# Side-chain swaps in a minibinder against a Frankia RelE family toxin

The target is a type II toxin-antitoxin system RelE family toxin from unclassified Frankia.

Target sequence: MKYTFRWRERAVRQLRAIPQPTALALLRALSLLGDDPRRPGSQVKKLAGHEDRYRLRVGDHRLLYEMDDGVLVVLAVGVGHRREVYCGM

Starting minibinder: MSIKELKALLKKLRKEDQKIINALGNAVAAGAPLSEVNRLSTELDNSAADIGETKRKLKKAMKAAGIKYHQ

Predicted structure:
């Protein structure tokens, strides 16, 4: 089952602020989640305290997303300072 | 599909996939509307799925023929 993508405006602004080669690597990693964006891997971790929220890590950068009824919602993109990435959630 | 045909299809799909991810990266850099970013992101996911399916078929065909898959 395919899902659609929805980006929060903040997340797009955060992605735009990242050097383009790094942004493309994050986008590629996101596209490779495949049909199961919940499946754990070396880059994917389910976050405690939320029903369906995950972190995708590529190098020093992290992408925060939730699954919402067939939609993958990209919530935030950030560098290794976890507080700044997660604070607006 | 033959191994030769699957390799050709995979090459074509990878070229299209690269165009989509470049377009998405450029759209983000240019401040494109969220609707365009969402659409291109969904296109990229569909493209990655097509590549994955083709790679799976190629791996199966090569295994059946006794050829090691490295792609």
């Amino acid at each position: 089952m395919k899902y659609t993508f929805r980006w929060r405006e903040r997340a797009v602004r955060q992605l735009r602020a990242i050097p383009q080669p790094t942004a493309l690597a994050l986008l590629r990693a996101l596209s490779l989640l495949g049909d199961d964006p919940r499946r754990p891997g070396s880059q994917v971790k389910k976050l405690a305290g939320h029903e369906d929220r995950y972190r995708l890590r590529v190098g020093d950068h992290r992408l925060l997303y939730e699954m919402d009824d067939g939609v993958l919602v990209v919530l935030a993109v950030g560098v290794g300072h976890r507080r700044e990435v997660y604070c607006g959630m | 599909m033959s191994i030769k045909e699957l390799k050709a299809l995979l090459k074509k799909l990878r070229k299209e996939d690269q165009k989509i991810i470049n377009a998405l990266g450029n759209a983000v850099a240019a401040g494109a509307p969220l609707s365009e970013v969402n659409r291109l992101s969904t296109e990229l996911d569909n493209s990655a799925a097509d590549i994955g399916e083709t790679k799976r078929k190629l791996k199966k065909a090569m295994k059946a023929a006794g050829i090691k898959y490295h792609q």

All structures and binding outcomes here are predicted in silico, not measured.

1. The first round tests p.Gly31Ala in the binder's loop, and predicted affinity falls. Glycine only grazes target Arg16, whereas alanine rests against it. Binder Ala49 also meets target Lys2, but binder Leu34 loses target Val12 and binder Asn38 loses target Phe5. The methyl group may restrict the loop and alter how helix 2 sits. The starting design remains the incumbent.

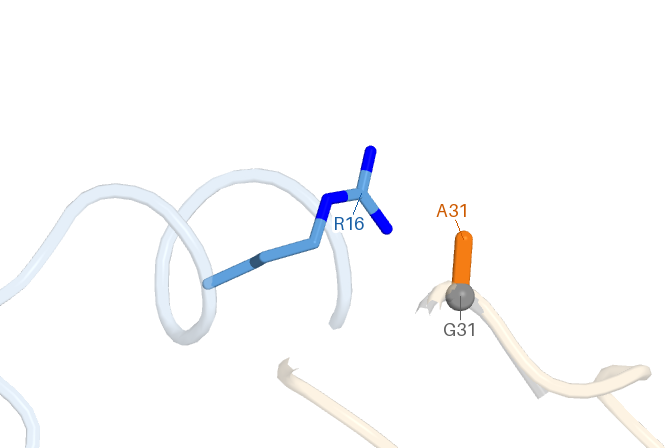
The p.Gly31Ala swap beside target Arg16, with the old side chain gray, the new one orange and target residues blue. Dashes in these pictures mark polar contacts in a single prediction; some don't hold up in repeat predictions, and the text doesn't count them.

2. In helix 2, p.Ser41Trp brings a large predicted loss. Serine lies against target Phe5 and hydrogen-bonds to Trp7; tryptophan instead meets target Arg16, Gln20, Ala23 and Leu24 in a shifted pose. Binder Asp17, Ile21 and Leu34 lose target Arg28, Leu27 and Trp7, respectively. The indole is probably too bulky for the original site, and serine stays.

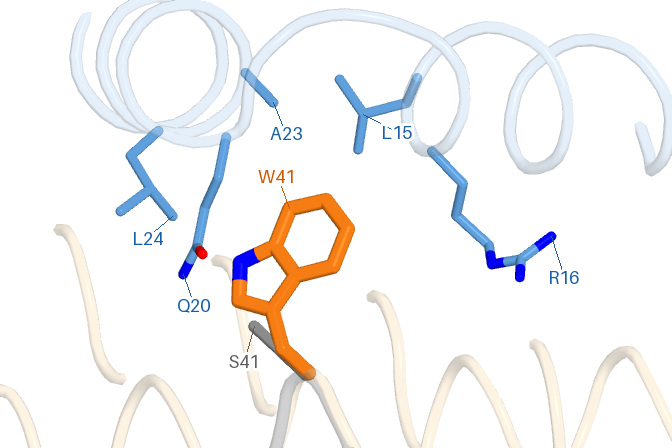
The p.Ser41Trp swap with target Leu15, Arg16, Gln20, Ala23 and Leu24, the old binder overlaid on the new pose.

3. With p.Ala48Gln, further along helix 2, predicted affinity rises. Alanine contacts target Ser31, and glutamine keeps that contact while reaching target Leu32. A longer, flexible side chain seems to cover more of this partly polar stretch of target helix. This design becomes the incumbent.

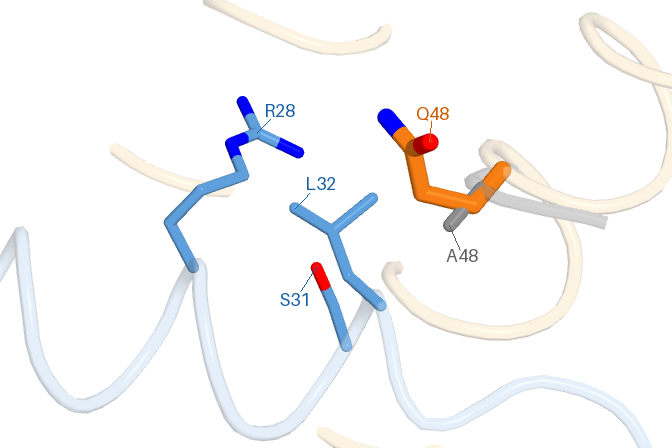
The p.Ala48Gln swap near target Arg28, Ser31 and Leu32.

4. The helix 2 swap p.Val37Leu lowers predicted affinity sharply. Valine nestles against target Trp7 and Val12, but with leucine the model cannot place the binder reliably. Both residues are hydrophobic, so leucine's extra length and different branching are the likely problem. Valine is retained.

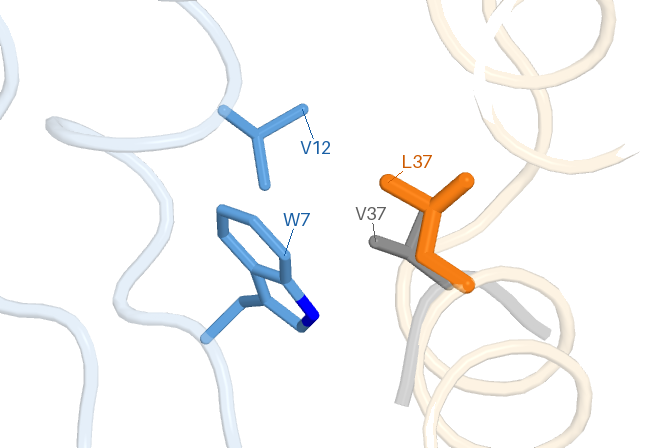
The p.Val37Leu swap beside target Trp7 and Val12.

5. For p.Leu24Arg in helix 1, the predicted loss is large. The binder's leucine makes a hydrophobic contact with target Leu27, whereas the arginine variant has no dependable docking arrangement. Burying a charge against this nonpolar surface is plausibly costly. The incumbent stands.

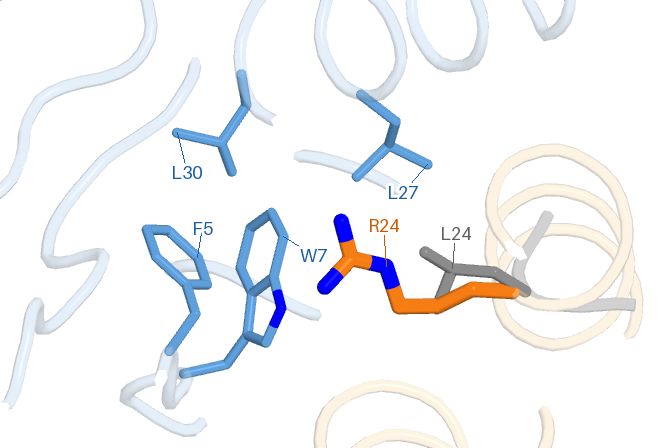
The p.Leu24Arg swap among target Phe5, Trp7, Leu27 and Leu30.

6. Introducing p.Leu44Pro into helix 2 makes predicted affinity fall steeply. Leucine sits against target Ser31, which proline only brushes. Hydrogen bonds appear from the binder's Val28 backbone to target Arg16 and from binder Asn46 to target Lys2, but binder Asp17 loses its salt bridge to target Arg28. Proline lacks a backbone amide hydrogen and probably distorts the helix. The swap is dropped.

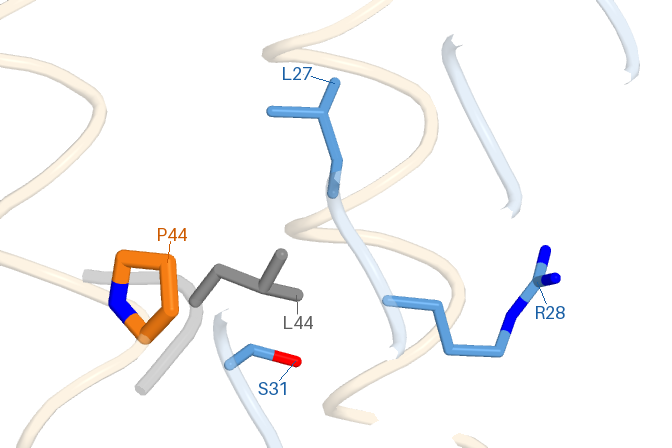
The p.Leu44Pro swap near target Leu27, Arg28 and Ser31.

7. In helix 1, p.Ile21Phe gives a large predicted loss. Isoleucine contacts target Leu27 and Arg28; phenylalanine keeps both and adds target Leu24. The contacts alone do not explain the loss, though the rigid ring may fit less comfortably than a compact aliphatic group. Isoleucine stays.

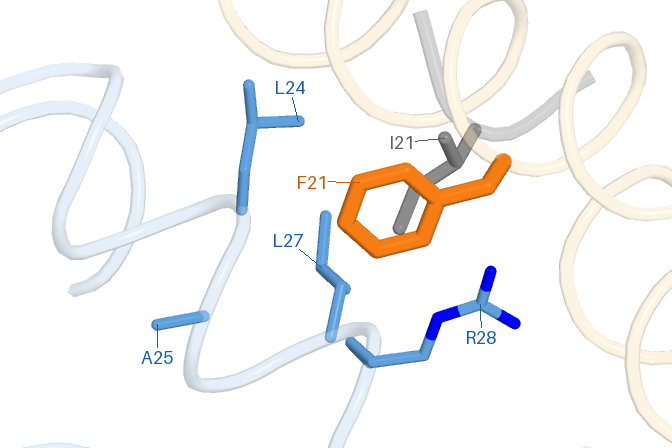
The p.Ile21Phe swap with target Leu24, Ala25, Leu27 and Arg28.

8. The swap p.Leu34Trp, early in helix 2, sends predicted affinity far below the incumbent's. Leucine fits against target Trp7, Glu9 and Val12, while tryptophan leaves the binder's placement uncertain. This suggests limited room for a large aromatic group, and the swap is discarded.

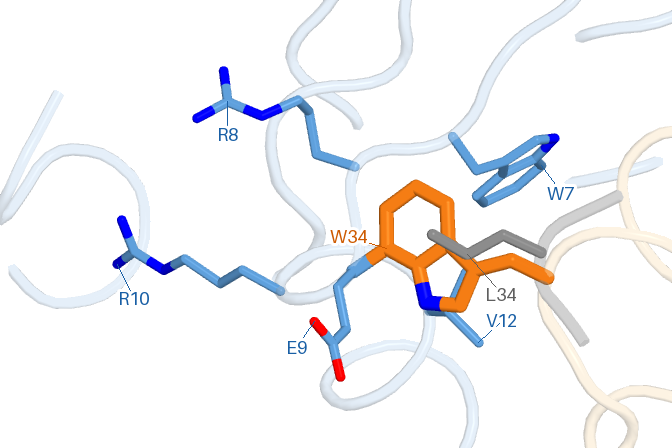
The p.Leu34Trp swap beside target Trp7, Arg8, Glu9, Arg10 and Val12.

9. Back in helix 1, p.Ile21Arg causes a steep fall in predicted affinity. Arginine preserves isoleucine's contacts with target Leu27 and Arg28 and hydrogen-bonds to target Ser31, while binder Asp45 gains target Thr4. However, binder Leu44 loses target Ser31, and the salt bridge from binder Asp17 to target Arg28 breaks. Added bulk may again be at fault, perhaps compounded by a positive charge beside Arg28. The incumbent is unchanged.

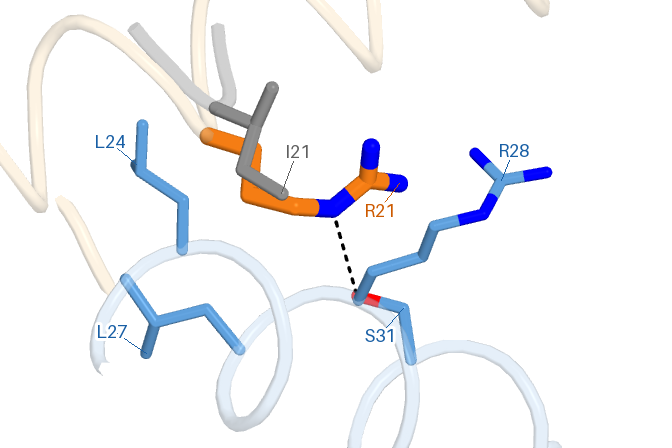
The p.Ile21Arg swap with target Leu24, Leu27, Arg28 and Ser31.

10. Late in helix 1, p.Val28Gln produces a large predicted loss. Valine leans on target Leu15 and Arg16, but no trustworthy complex emerges with glutamine. A short hydrophobic group probably suits the leucine and the arginine's aliphatic stem better than a longer polar one. Valine is kept.

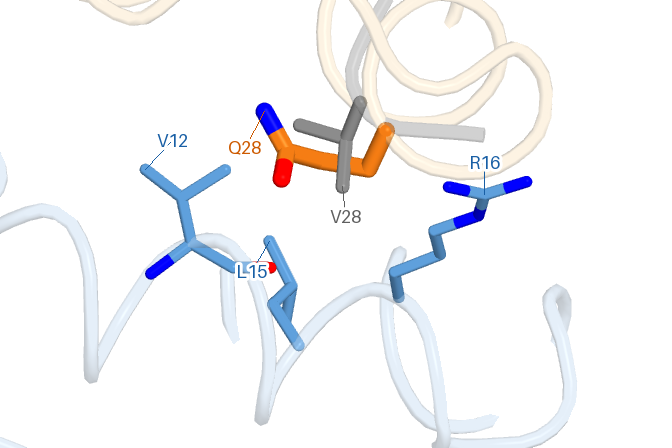
The p.Val28Gln swap near target Val12, Leu15 and Arg16.

11. With p.Gln48Phe in helix 2, predicted affinity falls sharply. Glutamine spans target Ser31 and Leu32, whereas the phenylalanine variant cannot be positioned with confidence. Together with round 3, this suggests that the site accepts a slender, flexible extension but not a broad ring. Glutamine remains.

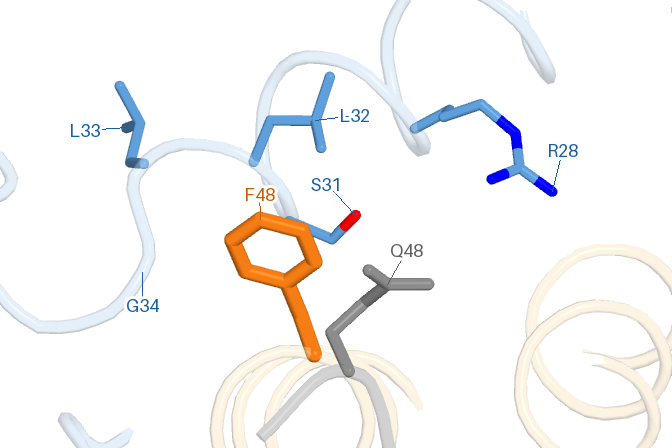
The p.Gln48Phe swap beside target Arg28, Ser31, Leu32, Leu33 and Gly34.

12. The helix 2 swap p.Ser41Thr yields a predicted gain. Threonine retains serine's contact with target Phe5 and hydrogen bond to target Trp7, and now also presses against that tryptophan. Its methyl group appears to fill a small space that could not hold the indole of round 2. The new incumbent carries p.Ser41Thr/p.Ala48Gln.

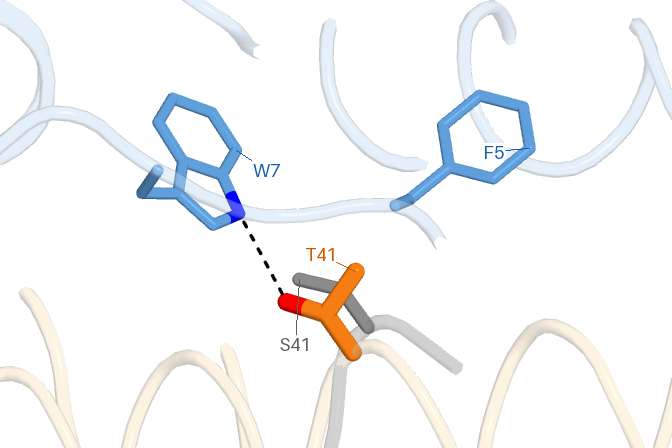
The p.Ser41Thr swap beside target Phe5 and Trp7.

13. In helix 1, p.Asn26Arg results in a large predicted loss. Both asparagine and arginine make only glancing contact with target Gln20, so the contacts leave this result unexplained. Extra positive charge near an arginine-rich target is one possible cause. Asparagine stays.

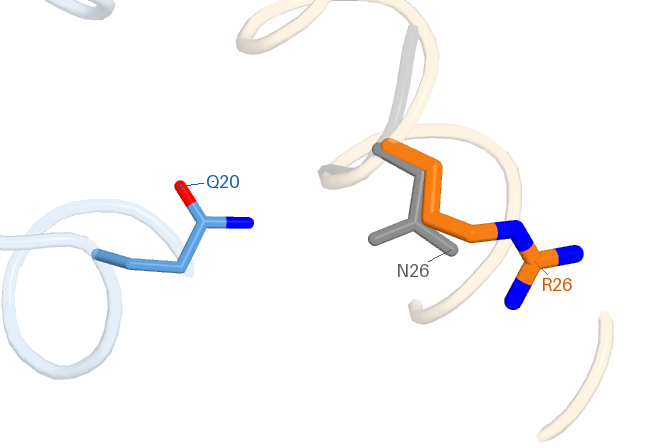
The p.Asn26Arg swap near target Gln20.

14. After p.Gln18Trp, also in helix 1, predicted affinity drops steeply. Glutamine just skims target Arg28, and tryptophan finds no consistent partner on the target. So small a contact change does not account for so large a loss. The swap is not carried forward.

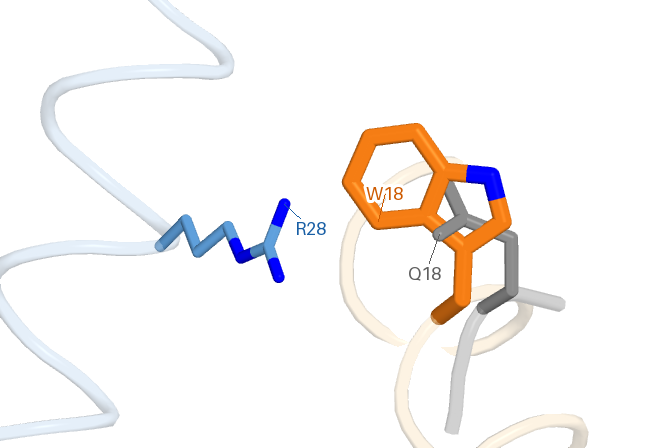
The p.Gln18Trp swap near target Arg28.

15. At the neighboring helix 1 position, p.Asp17Gly lowers predicted affinity. Aspartate forms a salt bridge with target Arg28, whereas glycine has no lasting contact with the target. Binder Val28 gains target Val12, which apparently does not offset the missing charge pair or glycine's weak helix preference. The incumbent keeps aspartate.

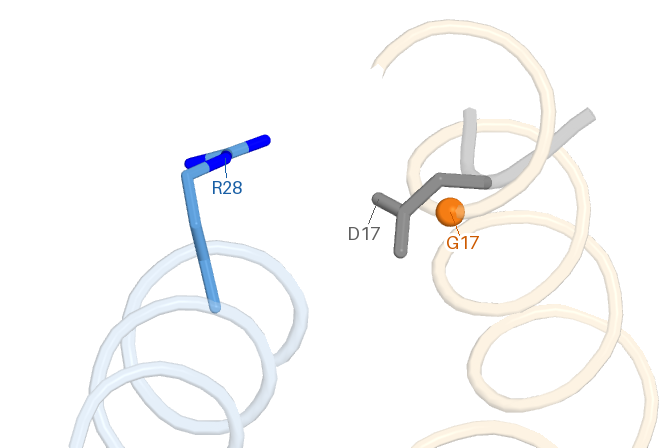
The p.Asp17Gly swap beside target Arg28.

16. With p.Asp45Gly in helix 2, predicted affinity rises. Aspartate rests on target Phe5, while glycine only lightly contacts target Phe5, Ser31, Gly34 and Asp35. Elsewhere, binder Asn46 meets target Lys2, and salt bridges form from binder Asp50 to target Lys2 and from binder Arg56 to target Asp35. Removing a carboxylate near an aromatic ring and an acidic residue may let the helix settle more favorably. The swap is retained.

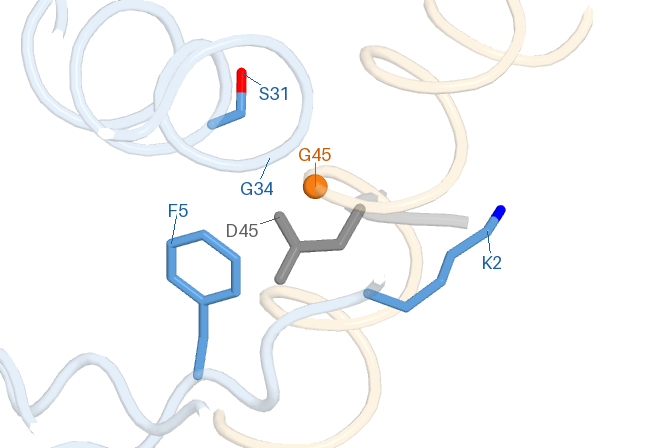
The p.Asp45Gly swap with target Lys2, Phe5, Ser31 and Gly34.

The best design overall carries p.Ser41Thr/p.Asp45Gly/p.Ala48Gln. It shows a large predicted gain over the start, and its interface is modelled with confidence.

Final minibinder: MSIKELKALLKKLRKEDQKIINALGNAVAAGAPLSEVNRLTTELGNSQADIGETKRKLKKAMKAAGIKYHQ

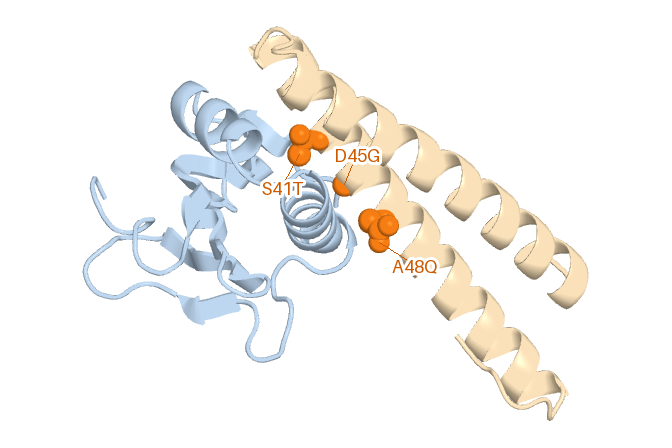
The whole final complex, with the target pale blue, the binder pale orange and side chains that differ from the start as orange spheres.

Against this target, the predictions favor a pair of helices presenting closely fitted aliphatic side chains. On helix 1, binder Ile21 meets target Arg28, binder Leu24 meets target Leu27, and binder Val28 meets target Leu15 and Arg16. On helix 2, binder Leu34 and Val37 cover the target's Trp7, Glu9 and Val12 patch, and binder Leu44 lies against target Ser31.

The favored polar contacts include hydrogen bonds from binder Asn38 and Thr42 to the target strand's backbone at Trp7 and Phe5, and from the binder's backbone at Gly25 and Val28 to target Gln20 and Arg16. Binder Asp17, Asp50 and Arg56 complement the charges of target Arg28, Lys2 and Asp35, respectively. Among the binder residues tried, the model prefers a small, hydroxyl-bearing threonine at 41, glycine over aspartate at 45, and a flexible glutamine at 48.

The predictions disfavor aromatic bulk at binder positions 18, 21, 34, 41 and 48, arginine at 21, 24 and 26, and the longer replacements tried for Val28 and Val37. They also argue against proline at 44, alanine in place of the loop's Gly31, and removal of the acidic side chain at 17.